Design review of a nanobody against the DgcF GGDEF domain

The target is the GGDEF domain of DgcF, a probable diguanylate cyclase from Escherichia coli O157:H7. The site spans a helix, the loop leading into it, and neighbouring strands and loops. The binder is a 117-residue nanobody. All structures and outcomes here are computed predictions, and none has been tested by experiment.

Target sequence: QHLTVMLLDIDYFKSINDNYGHECGDKVLSVFARHIQKIVGDKGLVARMGGEEFAVAVPSVNPVDGLLMAEKIRKGVELQPFTWQQKTLYLTVSIGVGSGRASYRTLTDDFNKLMVEADTCLYRSKKDGRNRTSTMRY

Starting binder sequence: QLQLVESGGGLVQAGGSMRLSCAASGSENPLGQGWHRQAPGKQRELVAAIFASQLLYDDSVKGRFTISRDNTKNTVYLQMNSLKVEDTAVYYCARRKGVGYGLKDYWGQGTQVTVSS

Backbone model:
């Protein structure tokens, strides 16, 4: 059984708050959360980690389909402009993905390992220029 | 706040059937769900679980027990057929849910199942 875990961070979120105020930032977070939930559906868990960071866990999704889901989220954010008080804002998200085998009996350890992997990959996405999804090199 | 409530336990004769239910409040989309049991003097052990589309059963209950869920009621069930005295235990439902960077187990208070010969 496979498990895919994603960590997602809205690119330059501080600048959104600085330029448009915290009410705009809060709306961005709400729209982003709905976008993720729509794509993930009942296939997995979506949680807000704090600030502008979100986590997704999707069981029974092989690494290829997990990466495709992450890319669907990222591309959806990139291609759908956000409107605030008659202004158009273009948002992007950086994603780190951890994928591996998991079983119910070892699920806590499996999840924790994949979260560390996703976090490392998220850092890499940000370092490499943001607006991208990173996985461990095979 | 997540609260798990088991129901359906009680006394049954060997060979009989019983259905346990576990209703959850306030929480959705767990990563994994399952039933565990603890007989007197033994450690709590896995009985059956749902992890994505995978259904898992302990070998001692395969073919006799069926786990299922109703997402609209946020409830997981354990149908127990052909019960044996050895199935006597307190049955606990469990959910595996993400909390921050960790995964946590949430447990119900348990329901007693007693199988008499």
């Amino acid at each position: 059984q496979h498990l895919t875990v994603m960590l997602l961070d809205i690119d330059y979120f501080k600048s959104i708050n600085d330029n448009y105020g915290h009410e705009c930032g809060d709306k961005v977070l709400s729209v982003f959360a709905r976008h993720i939930q729509k794509i993930v559906g009942d296939k997995g868990l979506v949680a807000r980690m704090g600030g502008e960071e979100f986590a997704v866990a999707v069981p029974s999704v092989n690494p290829v389909d997990g990466l495709l889901m992450a890319e669907k989220i990222r591309k959806g954010v990139e291609l759908q402009p956000f409107t605030w008080q008659q202004k158009t804002l273009y948002l992007t998200v950086s994603i780190g993905v951890g994928s591996g085998r998991a079983s119910y009996r070892t699920l806590t350890d499996d999840f924790n390992k994949l979260m560390v992997e996703a976090d490392t990959c998220l850092y890499r996405s940000k370092k490499d220029g943001r607006n991208r999804t990173s996985t461990m090199r095979y | 706040q997540l609260q798990l409530v088991e129901s359906g336990g009680g006394l049954v004769q060997a060979g009989g059937s019983m259905r346990l239910s576990c209703a959850a409040s306030g929480s959705e989309n767990p990563l994994g769900q399952g039933w565990h049991r603890q007989a007197p003097g033994k450690q709590r052990e896995l009985v059956a679980a749902i992890f994505a589309s995978q259904l898992l059963y302990d070998d001692s209950v395969k073919g006799r027990f069926t786990i299922s869920r109703d997402n609209t009621k946020n409830t997981v069930y354990l149908q127990m057929n052909s019960l044996k005295v050895e199935d006597t235990a307190v049955y606990y439902c469990a959910r595996r849910k993400g909390v921050g960077y960790g995964l946590k187990d949430y447990w119900g208070q348990g329901t007693q199942v007693t199988v008499s010969s």

Residues are numbered sequentially along each chain, not by an antibody scheme. In the starting model, target Y104 is surrounded by binder H36, L46, A49, F51, L56 and R96. Binder L31 and L103 lie against the helix bearing target L107 and F111, CDR2 covers target P59, and binder Y101 reaches target L7, M49, E53 and M115. Each design is made from, and compared with, the best one so far, called the reference. The starting binder is the first reference.

The first design carries A49L in CDR2, where the alanine rests against target Y104. With A49L in place, the binder is predicted to underperform the reference. No reliable bound arrangement emerges, so the cause is uncertain, but the space beside the tyrosine may be too small for leucine.

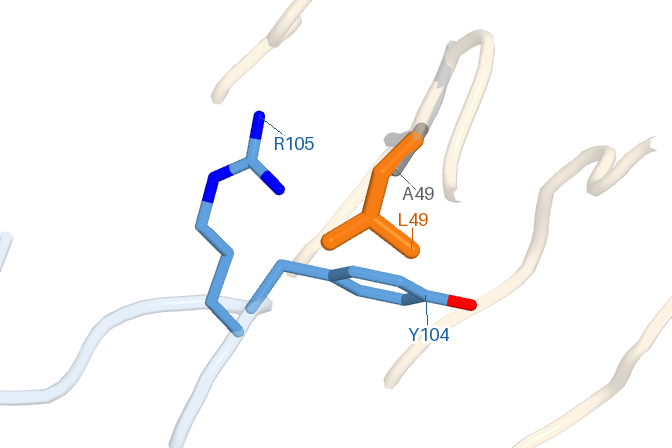
A49L near target Y104 and R105, with the variant laid onto the reference pose, the old side chain in gray, the new one in orange and target residues in blue. The close-ups each come from a single predicted structure, whose polar contacts are dashed; only those that persist from model to model count as bonds in the text.

L103V edits a CDR3 leucine that lies against target L107, T108 and F111. With valine installed, the design is expected to be an inferior binder. Its position on the target is unresolved. Valine is still hydrophobic, but it is shorter and may not reach the same stretch of helix.

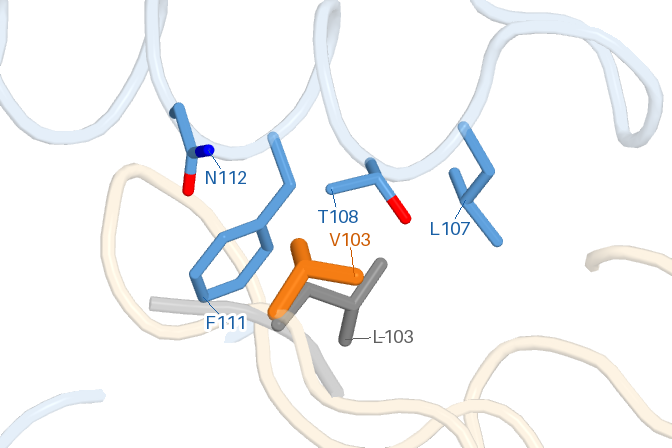
L103V overlaid on the reference pose, with target L107, T108, F111 and N112.

G34Q adds a side chain to a CDR1 glycine that only grazes target Y104. Carrying G34Q, the binder is predicted to attach less firmly. The model cannot place it with confidence. Glutamine could crowd the tyrosine or disturb a backbone shape that depends on glycine.

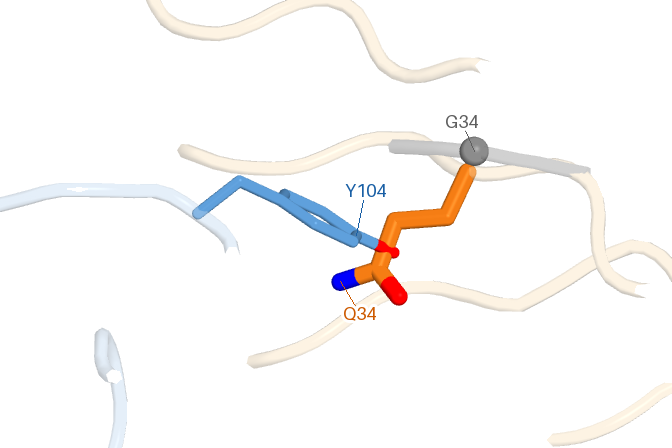
G34Q overlaid on the reference pose, beside target Y104.

Q33I changes a CDR1 glutamine that has only marginal contact with target Y104. The modelled binding of this variant is weaker than that of the reference. It yields no dependable pose, and the glutamine's slight contact does not explain the loss.

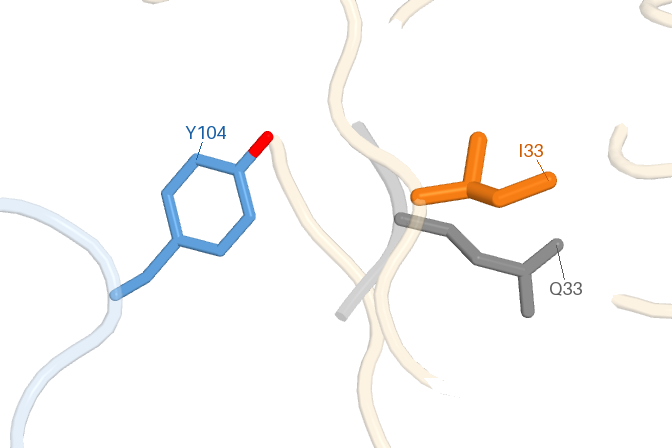
Q33I and target Y104, with the variant laid onto the reference pose.

L103Q puts a polar side chain in place of the binder leucine touching target L107, T108 and F111. With this edit, the binder appears in the prediction to fall short of the reference. Its contacts cannot be assigned reliably. Glutamine has enough length, so the likely problem is an amide facing a largely nonpolar surface.

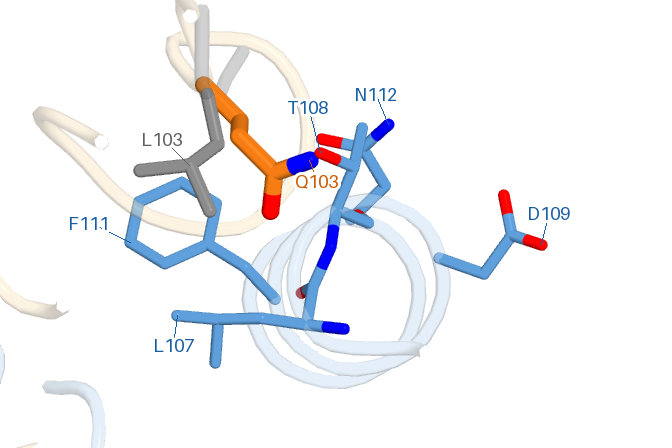
L103Q overlaid on the reference pose, among target L107, T108, F111 and N112.

A52V enlarges a CDR2 alanine that sits against target P59. With valine installed, the design is predicted to be an equivalent binder. The valine also rests on P59, and its extra bulk finds no new partner in this model. The starting binder remains the reference.

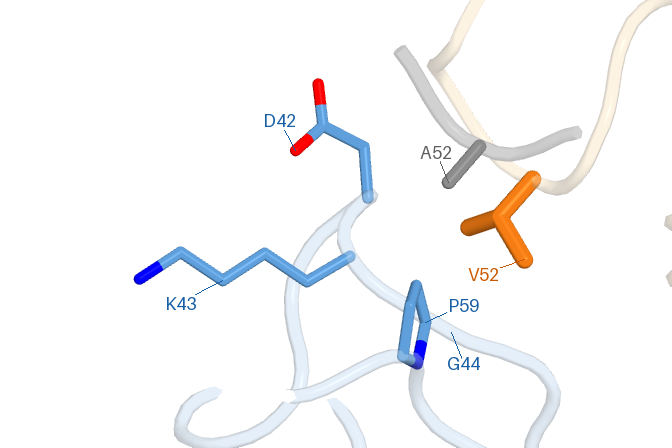
A52V near target D42, K43, G44 and P59, with the old binder laid onto the new pose.

L103Y brings an aromatic ring to the position where binder leucine meets target L107, T108 and F111. Carrying L103Y, the binder is expected to hold the target less firmly, and it has no trustworthy pose. Shorter, polar and bulkier replacements all fare worse, which suggests that this spot needs both the shape and the nonpolar character of leucine.

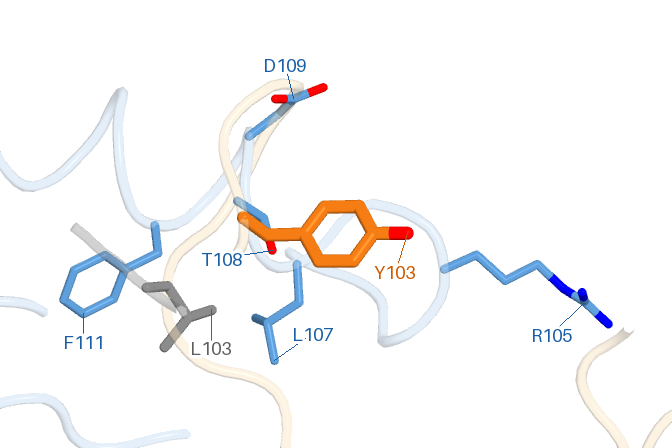
L103Y overlaid on the reference pose, with target R105, L107, T108 and F111.

L56I swaps a CDR2 leucine lying against target Y104 for its isomer. The computed binding of this variant is on par with that of the reference. Isoleucine only brushes Y104, and a hydrogen bond from binder R96 to that tyrosine disappears. Neither change seems to cost much, but the edit is not carried forward from this design.

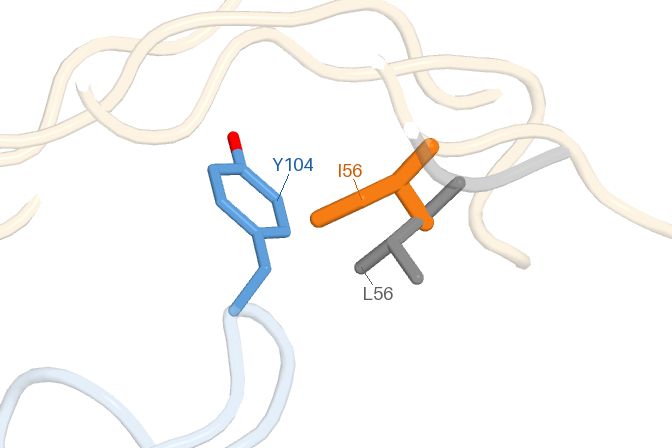
L56I beside target Y104.

A52N places an amide where the binder's alanine touches target P59. With A52N in place, the binder is predicted to do worse than the reference. The bound geometry is uncertain. Since the similarly sized valine is tolerated, polarity or shape is a likelier cause than bulk alone.

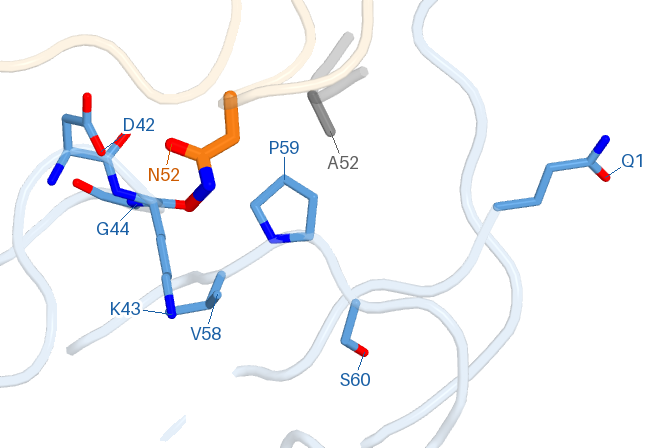
A52N with nearby target residues including D42, K43, G44 and P59.

Q54Y replaces a CDR2 glutamine that hydrogen-bonds to target Q1. With tyrosine installed, the design is expected to be a poorer binder. The model settles on no convincing complex, so loss of the hydrogen bond cannot be distinguished from a poor fit of the ring.

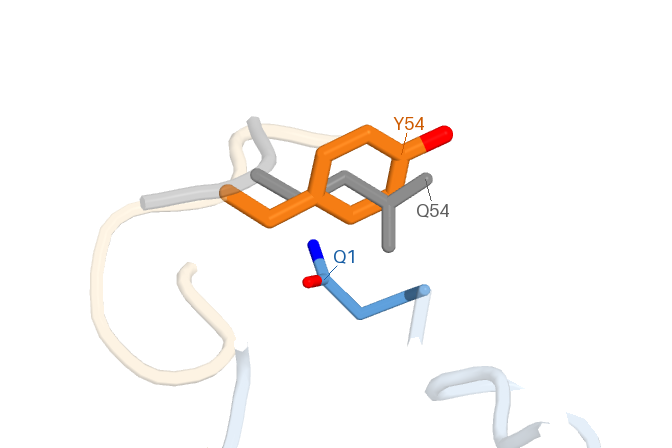
Q54Y overlaid on the reference pose, next to target Q1.

F51M edits a CDR2 phenylalanine in contact with target Q1, P59, A102, S103, Y104 and L107. Carrying F51M, the binder is predicted to attach about as firmly, and the reference stays. Methionine keeps only P59 and L107, and binder R96 loses a hydrogen bond to target Y104. The retained nonpolar contacts may be the useful part of what phenylalanine does here.

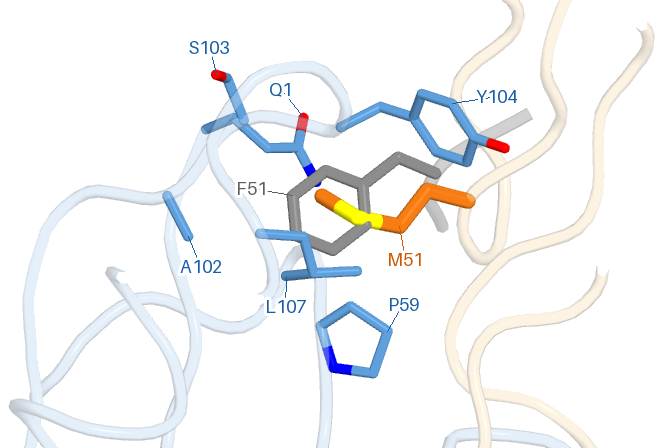
F51M among target Q1, P59, A102, S103, Y104 and L107.

G102R gives a long, charged side chain to a CDR3 glycine that skims target F111 and N112. The modelled binding of this variant is stronger than that of the reference. Arginine lies against N112, although binder R96 again loses a hydrogen bond to target Y104. No salt bridge appears for the new residue, so added contact with the helix is the more plausible benefit. This design becomes the reference.

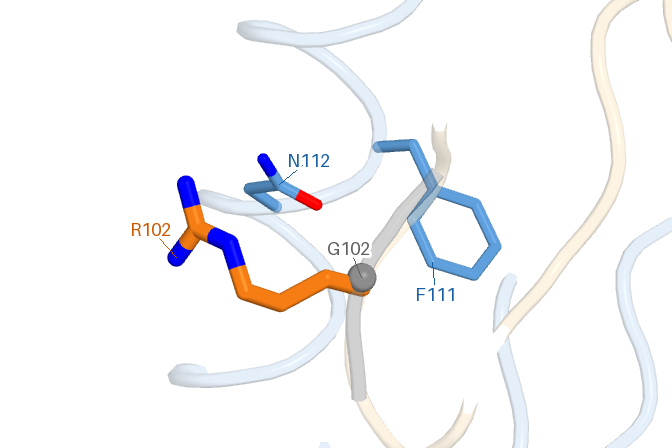
G102R beside target F111 and N112.

G98L changes a CDR3 glycine with no consistent target contact. With G98L in place, the binder is predicted to outbind the reference by a wide margin. Leucine reaches target L45 and M49 on the strands and F111 and M115 on the helix. It probably fills a hydrophobic hollow between them, shielding surface that glycine cannot cover. The reference now carries G98L/G102R.

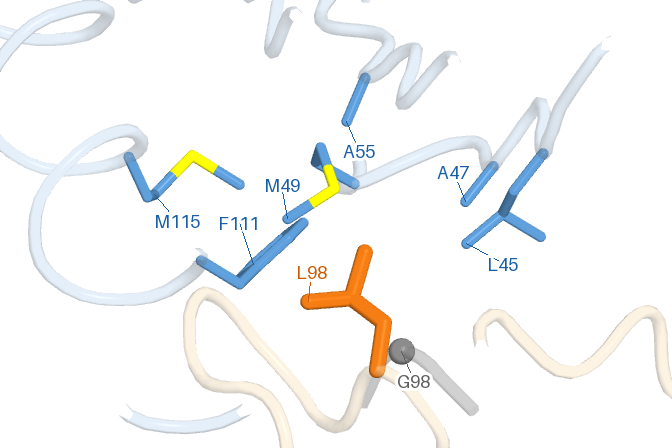
G98L among target L45, A47, M49, A55, F111 and M115.

F51N puts a small amide in place of the binder phenylalanine, which in the current reference touches target Q1, A102 and L107. With asparagine installed, the design is expected to be an inferior binder. The new residue contacts only target P59, while binder A52 shifts from P59 to target K43. Methionine kept L107 and was tolerated, so this position likely needs a nonpolar side chain long enough to reach the helix. Phenylalanine stays.

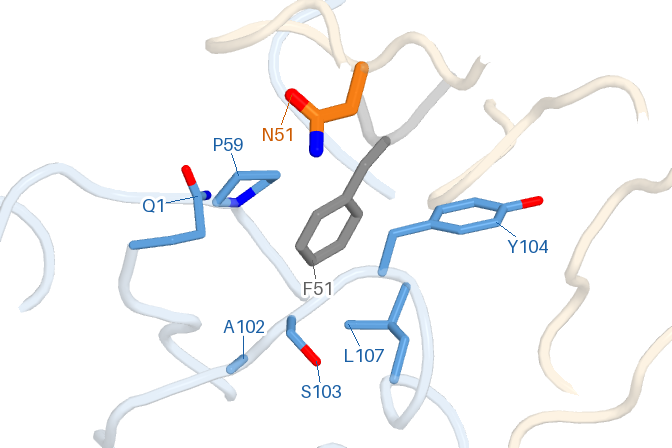
F51N with target Q1, P59, A102, S103, Y104 and L107.

A52V is now made on the G98L/G102R reference, where the alanine still rests on target P59. Carrying A52V, this binder is predicted to attach more firmly. Valine touches target G44 as well as P59. Binder Q33 gains a backbone hydrogen bond to target Y104, and binder S53 bonds to the backbone of target D42. In exchange, binder L31 leaves target A57 and binder H36 loses its hydrogen bond to Y104. The same edit was neutral in the starting binder, so its value seems to depend on how the edited CDR3 seats the nanobody. A52V joins the reference.

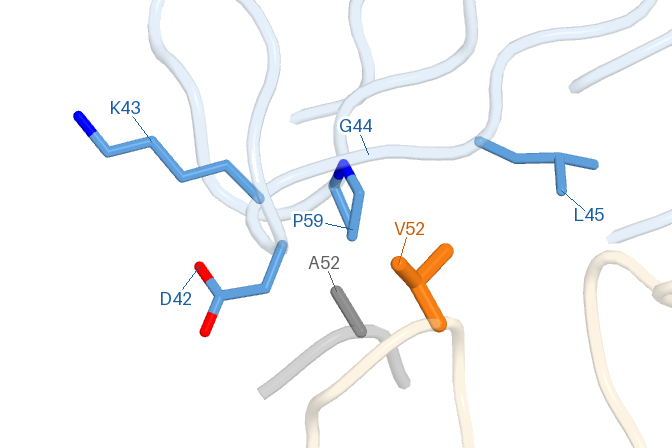
A52V near target D42, K43, G44, L45 and P59.

P30I/L56I changes both a CDR1 proline with no persistent target contact and the CDR2 leucine against target Y104. The computed binding of this variant is stronger than that of the reference. Binder I30 lightly touches target L45, I56 stays against Y104, and binder L98 loses contact with target M49. These contacts do not explain the gain. L56I alone was neutral, but in a different background, so neither edit can take the credit. Both are carried forward.

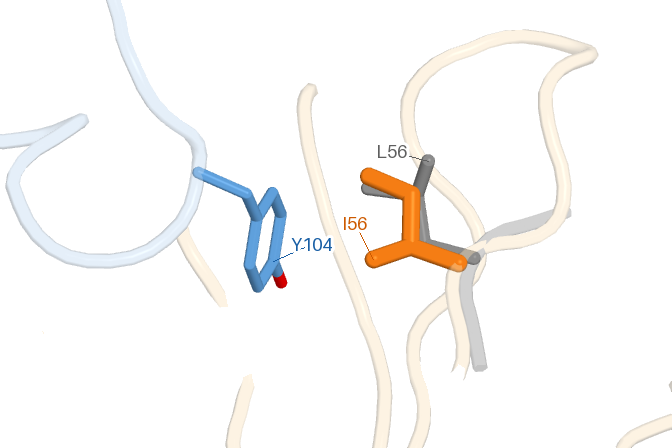
The L56I edit of P30I/L56I, beside target Y104.

D105Y replaces a CDR3 aspartate that lies against target T108 and hydrogen-bonds to it. With D105Y in place, the binder is predicted to fall far below the reference. Tyrosine hardly reaches T108, and the backbone hydrogen bond between binder Q33 and target Y104 is lost. A short carboxylate is a good acceptor for a threonine hydroxyl, and this pairing may also help hold the surrounding interface in position. Aspartate stays.

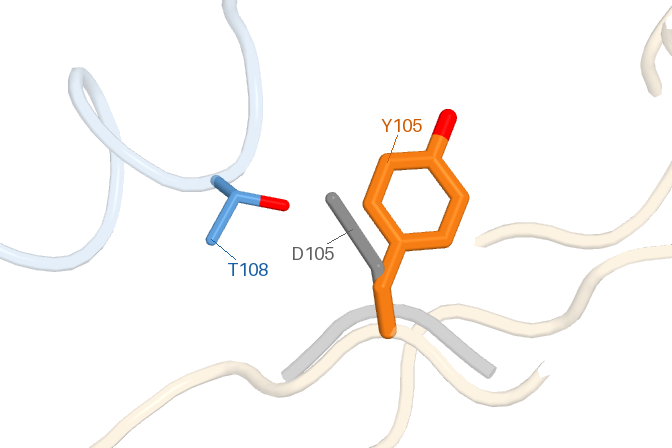
D105Y next to target T108.

R102K exchanges the binder arginine lying against target N112 for another positive residue. With lysine installed, the design is expected to be an equivalent binder. Lysine makes the same contact, which suggests that arginine's guanidinium group is not specifically needed. The reference is unchanged.

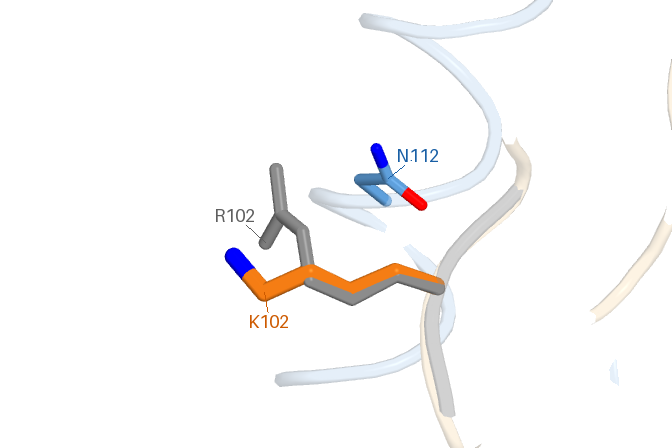
R102K beside target N112.

The best design overall carries P30I/A52V/L56I/G98L/G102R. It is predicted to bind far better than the starting binder, and its interface is modelled with confidence.

Final binder sequence: QLQLVESGGGLVQAGGSMRLSCAASGSENILGQGWHRQAPGKQRELVAAIFVSQLIYDDSVKGRFTISRDNTKNTVYLQMNSLKVEDTAVYYCARRKLVGYRLKDYWGQGTQVTVSS

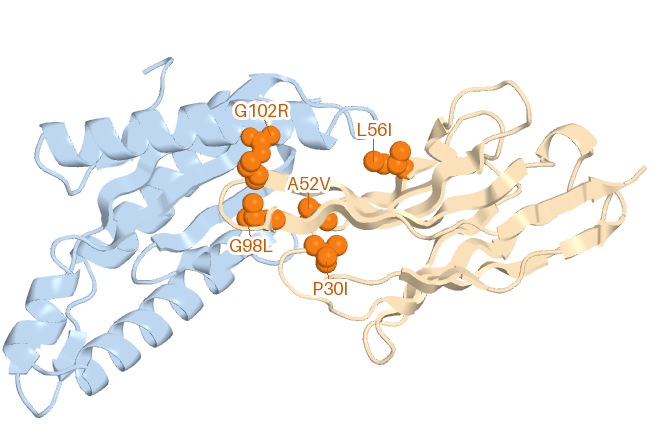
The whole final complex, with the target in pale blue, the binder in pale orange and side chains that differ from the start as orange spheres.

The predictions favor a binder that covers the hydrophobic surface between the target's helix and strands. Leucine at binder position 98 brings the largest predicted gain, although target F111 is its only steady partner in the final model. Binder L103 covers target L107, T108 and F111 and is preferred to valine, glutamine and tyrosine. Binder L31 lies against target L45, A57, L107 and F111, while binder Y101 meets target L7, M49 and M115 and hydrogen-bonds to E53. Neither L31 nor Y101 is varied, so their importance is inferred from contacts alone. Along the polar edge of the helix, the models favor binder D105 paired with target T108, and arginine or lysine at binder position 102 against target N112.

Around target P59, the predictions favor nonpolar CDR2 side chains: a large one at position 51, where methionine matches phenylalanine in the starting binder, and valine at 52 once the CDR3 edits are present. Binder I30 and I56 are supported as a pair. Near target Y104, binder Q33, G34 and A49 are best kept, as is Q54 near target P59, though each is compared with only one alternative. The changes to avoid, on these predictions, are added bulk at binder positions 34 and 49, amides at 51, 52 and 103, and tyrosine in place of Q54 or, above all, D105.